The target is the gamma-butyrobetaine hydroxylase-like N-terminal domain-containing protein.

Target sequence: MSEPMPTLTRLERRQVDLHLTYDDGSEFTVSYDDLRHACPCAKCAPSRNDDETSKSLRRQVEALPPTKPTVRTVGNYALTFDWEDAGCSSGIYRFERLWALANRQDPDGGKPYVHGAW

Starting minibinder sequence: SRERELEAMWRFFEKIMKAKGLSEKNIKDFKEIFENQSKLMSDEEDFFETMMEILKKMLRKNGLSL

Modelled complex:
């Protein structure tokens, strides 16, 4: 039988990354650069469709100043991150997406825009 | 205890919001956010910083500032 995704129980904002703790005791980090590169909004998502535009998005993100985002919950299923002037703040990150990012898995679920652009 | 720390933090924010003249609806909305965020952010310093950021944004939307 398949195992359900663990539940996020703790989130700490560090200087350049999030530290995430799950109810199975696992712990991960997700850098703000990776988080911003993986923004799921309709403006950012197409840039991951091919390697060249994905690399261009990555360079844009890496040029942004390091900024701790304001984190807010969306219902019980997602988070948003407000970067103010230091990134796209339109994305709604479902907890499944955060789990994928934490585990270095494709946040887009196996589409052609897979991890190879990193 | 975590409960006592959250209560003290809430009283701090509530005093600010009342002093700034925010409506009862604004205070209620902030309280719901406070409660939801407290379940996810267990580090007190980071939680406090985040709630301060959210309060500053709410005040700005109402033409106010700390």
């Amino acid at each position: 039988m398949s195992e359900p995704m663990p539940t996020l129980t703790r989130l700490e904002r560090r200087q350049v990354d999030l530290h995430l703790t799950y109810d199975d005791g696992s712990e991960f980090t997700v850098s703000y650069d990776d988080l911003r590169h993986a923004c799921p909004c309709a403006k950012c998502a197409p840039s991951r469709n091919d390697d060249e535009t994905s690399k261009s998005l990555r360079r844009q993100v890496e040029a942004l100043p390091p900024t701790k985002p304001t984190v807010r919950t969306v219902g019980n299923y997602a988070l948003t991150f407000d970067w103010e002037d230091a990134g796209c703040s339109s994305g709604i990150y479902r907890f499944e997406r955060l789990w994928a990012l934490a585990n270095r898995q494709d946040p887009d679920g196996g589409k052609p825009y897979v991890h190879g652009a990193w | 205890s975590r409960e006592r720390e959250l209560e003290a933090m809430w009283r701090f924010f509530e005093k600010i919001m009342k002093a700034k003249g925010l409506s009862e609806k604004n205070i209620k909305d902030f309280k719901e956010i406070f409660e939801n965020q407290s379940k996810l952010m267990s580090d007190e310093e980071d939680f406090f910083e985040t709630m301060m950021e959210i309060l500053k944004k709410m005040l700005r939307k109402n033409g106010l500032s700390l």

All structures and outcomes described here were computed, so calling a mutant better or worse reflects a prediction about its interface and not a measurement of binding.

## Mutant 1: Ile54Trp

Replacing Ile54, in the binder's third helix, with tryptophan lowered predicted affinity sharply. The isoleucine had rested against Thr70 and Arg72 on a strand of the target, whereas the mutant could not be placed on the target with confidence. Tryptophan has a much larger, rigid side chain, but without a reliable model of its contacts the cause of the loss remained unclear. The starting design was kept as the current lead.

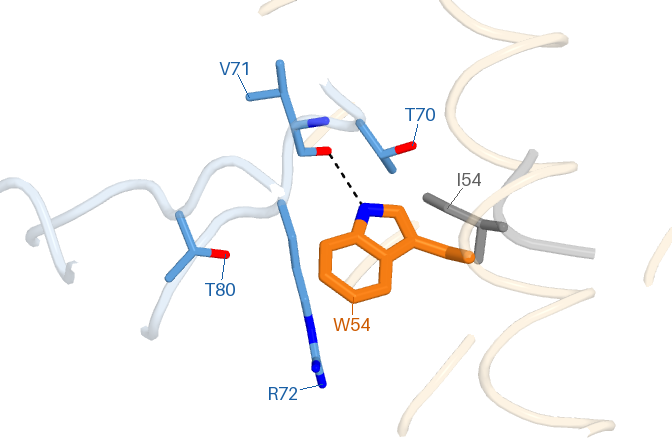
Ile54Trp is shown near target Thr70, Val71 and Arg72, with the old side chain in gray, the new one in orange and the target's residues in blue. Here and below, any dashes link polar atoms that lie close in one sampled model; the text counts only contacts that most of the models share.

## Mutant 2: Asp43Asn

The Asp43Asn mutant outperformed the starting design in silico and became the current lead. Asp43, in the loop between the binder's second and third helices, had made no consistent contact with the target, and the asparagine only grazed target Arg10 and Glu12. The replacement removed a negative charge while preserving side-chain size, which may have eased repulsion from Glu12. Such faint contacts did not, however, establish a mechanism.

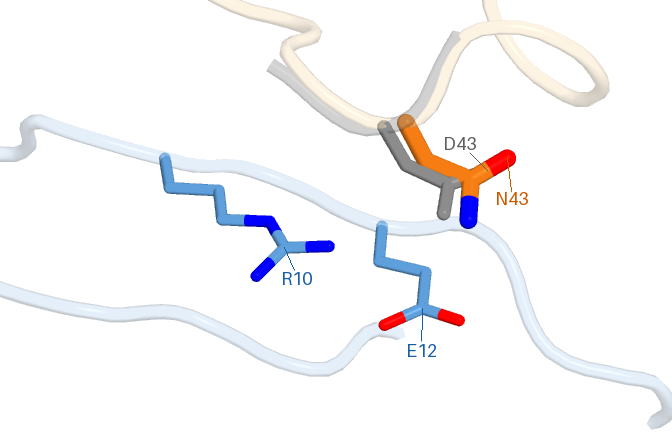
Asp43Asn is shown with target Arg10 and Glu12.

## Mutant 3: Ile54Trp

Introduced into the design carrying Asn43, Ile54Trp was predicted to be severely damaging. As before, a complex in which isoleucine lay against target Thr70 and Arg72 gave way to one with no dependable binding arrangement. The loop replacement had evidently not helped the binder accommodate tryptophan, and the current lead retained Ile54.

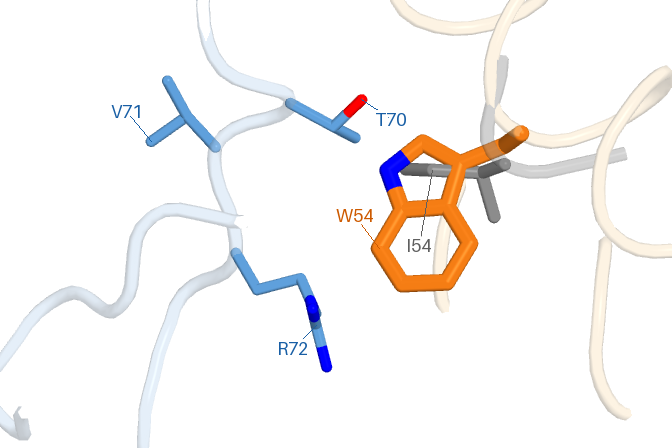
Ile54Trp is shown beside target Thr70, Val71 and Arg72.

## Mutant 4: Leu40Tyr

With Leu40Tyr, in the binder's second helix, predicted affinity was far lower than that of the current lead. Leu40 had nestled against a hydrophobic group of target leucines, Leu8, Leu11 and Leu79, while its backbone formed a hydrogen bond with the backbone of Leu11. The tyrosine mutant yielded no trustworthy complex. A rigid aromatic ring with a polar hydroxyl was probably a poor match for a site that leucine filled at such close range. Leu40 was retained.

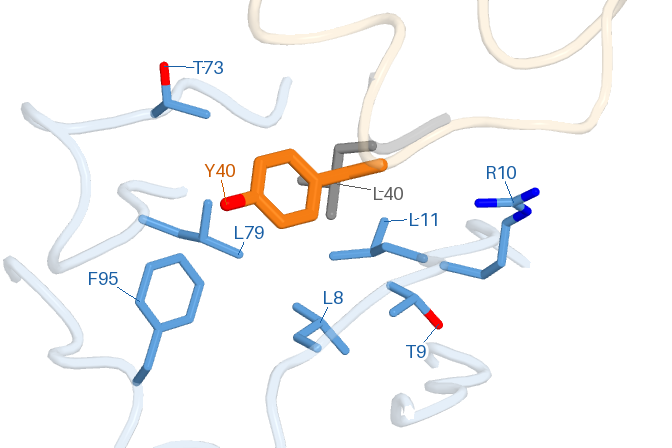
Leu40Tyr is shown among target residues including Leu8, Leu11, Leu79 and Phe95.

## Mutant 5: Gln37Met

Gln37Met, also in the second helix, was predicted to be advantageous and was carried forward. The glutamine had hydrogen-bonded to the target backbone at Val71 and Thr73. Methionine gave up those bonds and instead lay along Val71, Arg72 and Thr73, while binder Leu40 lost its packing with target Leu11 and Leu79.

The gain despite these losses suggested that this stretch of strand was better served by a flexible, nonpolar side chain. A polar amide must shed water to bind, so its hydrogen bonds can bring little net benefit. The current lead now contained Met37 and Asn43.

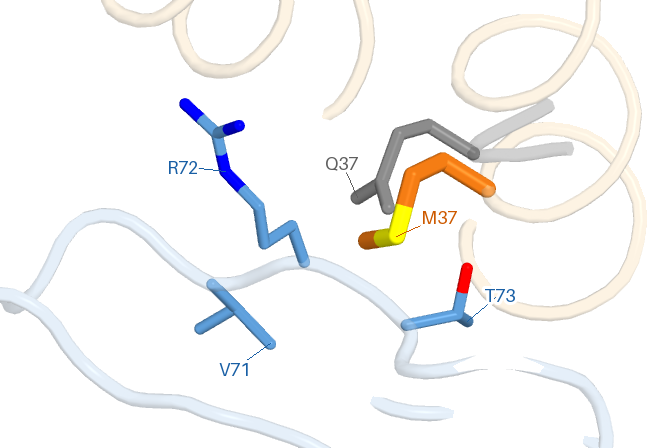
Gln37Met is shown alongside target Val71, Arg72 and Thr73.

## Mutant 6: Ile54Val

The Ile54Val replacement was predicted to be tolerated, performing about as well as the current lead. Valine, a carbon shorter than isoleucine, kept the contact with target Arg72 but no longer reached Thr70. Elsewhere, binder Asn36 gained a hydrogen bond to target Thr73. Either these changes offset each other or neither mattered much, and with no clear gain the replacement was not adopted.

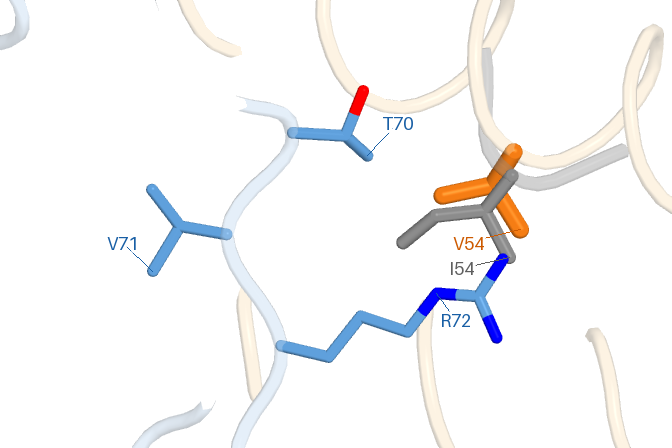
Ile54Val is shown next to target Thr70, Val71 and Arg72.

## Mutant 7: Glu53Gln

Glu53Gln, in the third helix, underperformed the current lead in silico. Glu53 had formed a salt bridge with target Arg13 and had both hydrogen-bonded to and leaned against Thr70. Glutamine preserved the Thr70 interactions but offered Arg13 only a neutral hydrogen bond, and a new contact between binder Met41 and Arg13 did not make up the difference. Because the two side chains are nearly the same shape, the result pointed to the negative charge as the useful feature. Glu53 was kept.

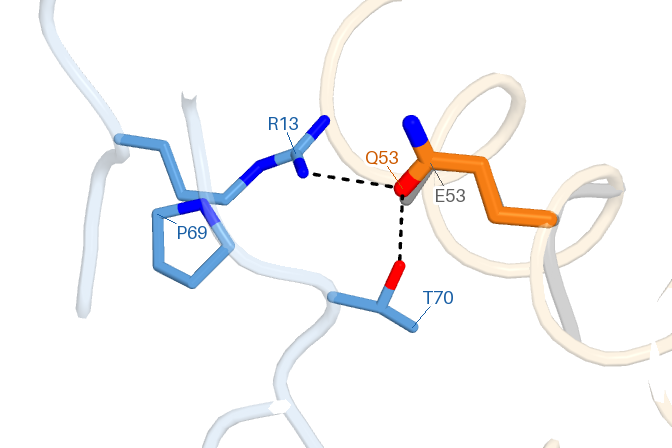
Glu53Gln is shown with target Arg13, Pro69 and Thr70.

## Mutant 8: Ile54Trp

In the design carrying both Met37 and Asn43, Ile54Trp gave higher predicted affinity, and the mutant became the current lead. Tryptophan maintained the contacts that isoleucine had made with target Thr70 and Arg72, extended them to Val71, and formed a hydrogen bond to the Val71 backbone. Binder Asn36 also gained a hydrogen bond to target Thr73, and binder Leu40 came into contact with target Thr9.

This mutant differed from Mutant 3 only in having methionine instead of glutamine at position 37. Gln37 had itself bonded to the Val71 backbone, so its removal may have freed that edge of the strand for the indole NH of tryptophan. Whatever the mechanism, the predicted effect of Ile54Trp depended on the residue at position 37.

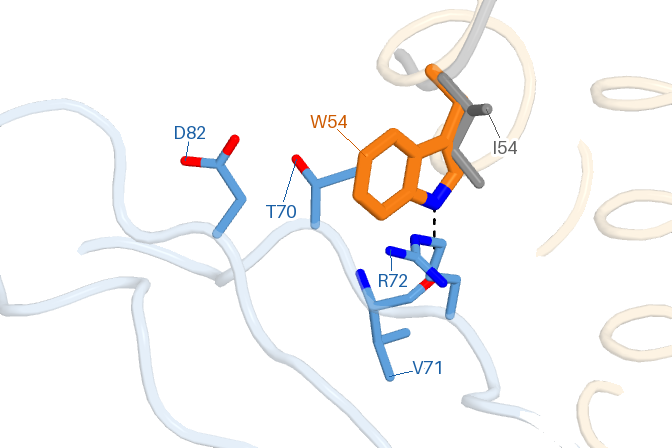
Ile54Trp is shown with target Thr70, Val71, Arg72 and Asp82.

## Mutant 9: Glu49Leu

Predicted affinity fell when Glu49, in the third helix, was replaced by leucine. The glutamate had formed a salt bridge with target Arg13, which the leucine merely brushed. A nonpolar side chain cannot pair with the charged guanidinium group, and here it added almost no packing in exchange. Together with Glu53Gln, this suggested that the acidic residues around Arg13 contributed individually. The current lead kept Glu49.

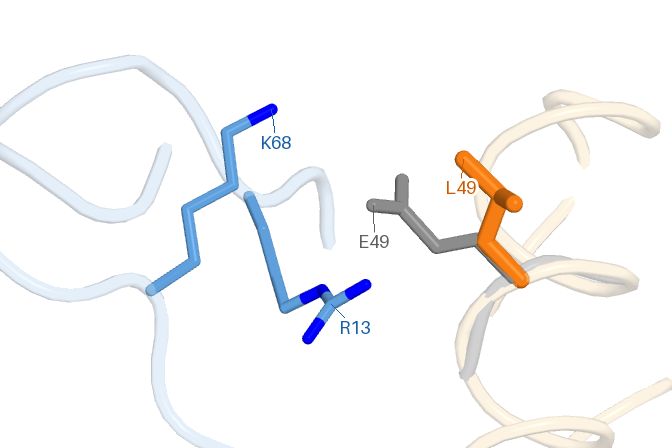
Glu49Leu is shown near target Arg13 and Lys68.

## Mutant 10: Leu40Gln

The Leu40Gln mutant underperformed by a wide margin in silico and was discarded. In the current lead, Leu40 sat against target Leu8 and Thr9 and retained its backbone hydrogen bond with Leu11. With glutamine, the position of the binder on the target became uncertain. Glutamine is broadly similar to leucine in size, so the likely problem was a polar amide in largely hydrophobic surroundings.

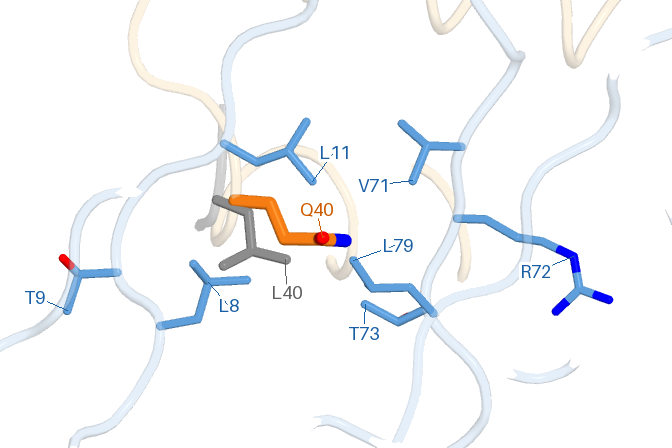
Leu40Gln, overlaid on the earlier design's pose, is shown with target residues including Leu8, Thr9, Leu11 and Leu79.

## Mutant 11: Trp54His

Trp54His left predicted affinity essentially unchanged. Histidine lost the packing that tryptophan had made with target Val71, but stayed against Thr70 and Arg72 and preserved the hydrogen bond to the Val71 backbone. Both side chains are flat rings with an NH donor, so this shared feature may have mattered more than the full bulk of the indole. Histidine offered no clear advantage, and Trp54 remained in the current lead.

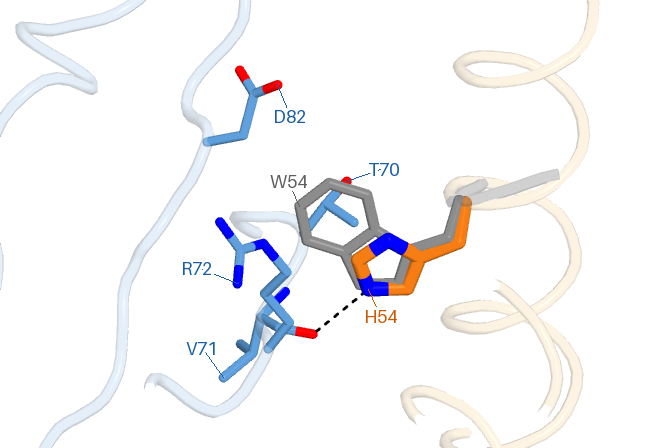
Trp54His is shown beside target Thr70, Val71, Arg72 and Asp82.

## Mutant 12: Leu40Met

Exchanging Leu40 for methionine was predicted to be damaging, though less so than the tyrosine and glutamine replacements had been. Methionine kept the backbone hydrogen bond with target Leu11 and the contact with Leu8, lost Thr9, and reached Leu79 and Phe95. These new hydrophobic contacts brought no net benefit, and the contacts alone did not explain the decline. One possibility was that compact, branched leucine fitted the site better and gave up less flexibility on binding. Leu40 was again retained.

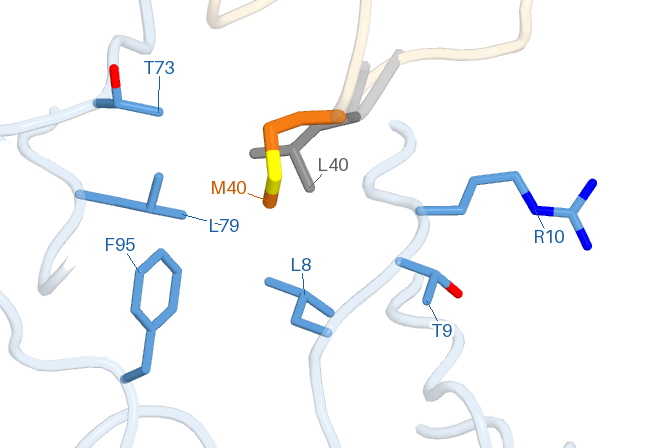
Leu40Met is shown among target residues including Leu8, Thr9, Leu79 and Phe95.

## Mutant 13: Asp46Arg

Asp46Arg, in the third helix, resulted in much lower predicted affinity and was not carried forward. Asp46 had engaged target Arg13 closely, lying against it, forming a salt bridge with its side chain and hydrogen-bonding to its backbone. No credible complex was obtained with arginine. The replacement removed the carboxylate and put a long, positively charged side chain beside a target residue of the same charge, either of which could have disrupted the site.

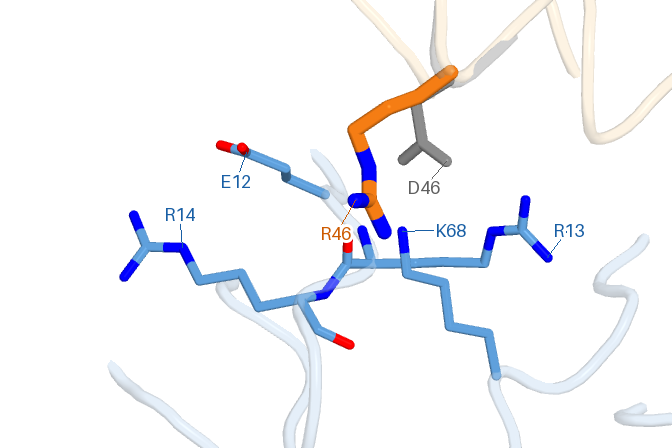
Asp46Arg, overlaid on the earlier design's pose, is shown with target Glu12, Arg13, Arg14 and Lys68.

## Mutant 14: Asp46Thr

Threonine in place of Asp46 was predicted to be highly damaging. The aspartate's salt bridge, hydrogen bond and packing with target Arg13 gave way to a complex that could not be modelled reliably. Threonine is small and neutral, so charge reversal and added length were not needed to produce a large loss. Both replacements at this position were consistent with a requirement for the carboxylate, and Asp46 was kept.

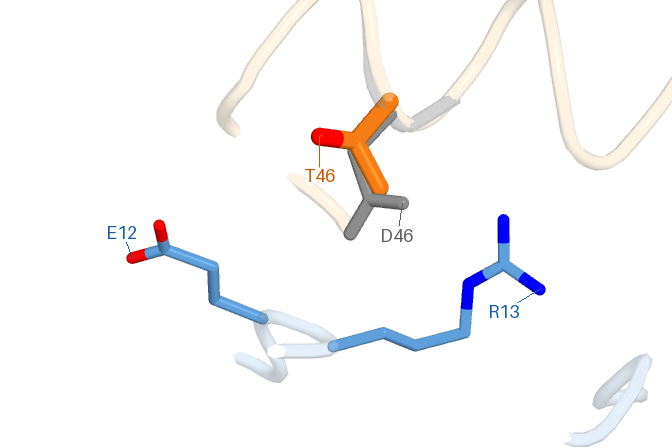
Asp46Thr, overlaid on the earlier design's pose, is shown with target Glu12 and Arg13.

## Mutant 15: Lys39Arg

The Lys39Arg mutant, altered in the second helix, performed on a par with the current lead in silico. Lysine and arginine each made only marginal contact with target Thr9. Little effect would be expected from exchanging long, positively charged side chains at the fringe of an interface, and Lys39 was left in place.

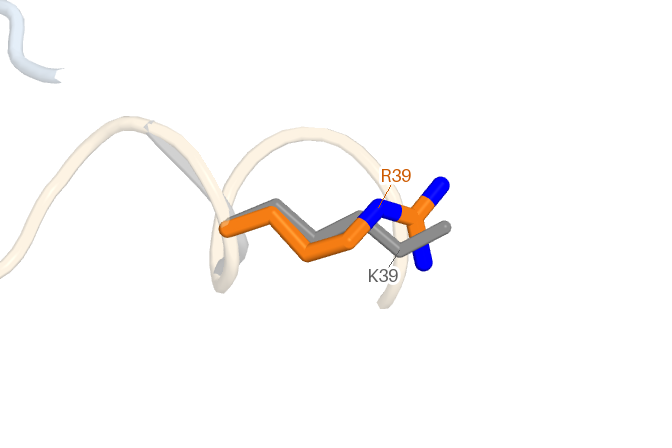
Lys39Arg is shown with no target residue near enough to be drawn.

## Mutant 16: Trp54Arg

After the Trp54Arg replacement, predicted affinity dropped steeply. Tryptophan had covered target Thr70, Val71 and Arg72 and bonded to the Val71 backbone, whereas the arginine mutant had no well-defined placement. Arginine can also donate hydrogen bonds, but its positive charge would lie near target Arg72, and repulsion was a plausible cause of the loss. Trp54 was retained.

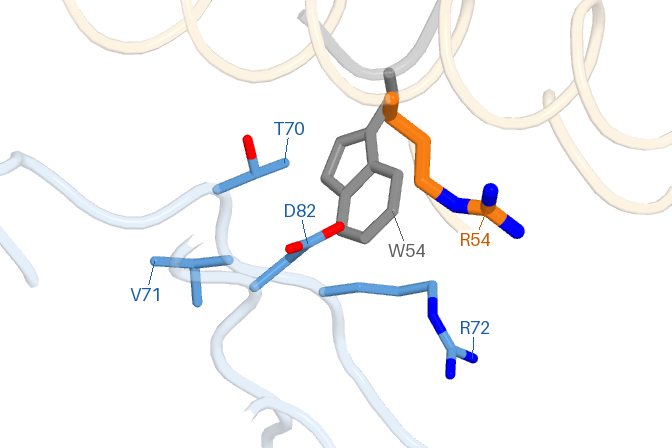
Trp54Arg is shown near target Thr70, Val71, Arg72 and Asp82.

## Final design and target preferences

The best design overall was Mutant 8, carrying Gln37Met/Asp43Asn/Ile54Trp. It far outperformed the starting design in silico, and its interface was predicted with confidence.

Final sequence: SRERELEAMWRFFEKIMKAKGLSEKNIKDFKEIFENMSKLMSNEEDFFETMMEWLKKMLRKNGLSL

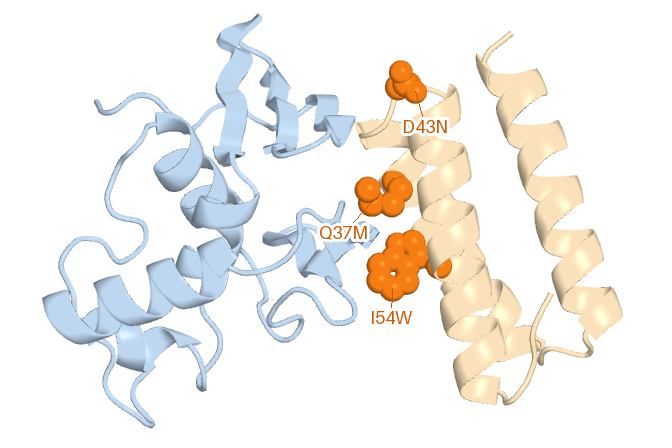
The whole final complex is shown with the target in pale blue, the binder in pale orange and the side chains that differ from the start as orange spheres.

The predictions favored an acidic face on the binder's third helix, directed at target Arg13. Binder Asp46 was especially sensitive to replacement, and Glu49 and Glu53 each did better than the neutral residue tried in its place. Near target Leu8 and Thr9, the preferred residue was leucine at binder position 40, with its backbone bonded to target Leu11.

Along the target strand from Thr70 to Thr73, the predictions favored nonpolar methionine at binder position 37, paired with a hydrogen-bonding ring, tryptophan or histidine, at position 54. Asparagine was preferred to aspartate at position 43, while position 39 accepted either lysine or arginine. The modelled interface also included binder Ile33 against target Arg72, hydrogen bonds from Asn36 to Thr73, Ser42 to Arg10 and Thr50 to Arg13, and salt bridges from Lys57 to Asp82 and Glu84, although those binder positions were not varied.

The changes to avoid, according to the predictions, were removing negative charge around target Arg13, putting tyrosine, glutamine or methionine at binder position 40, placing arginine at position 46 or 54, and introducing Trp54 while Gln37 was still present.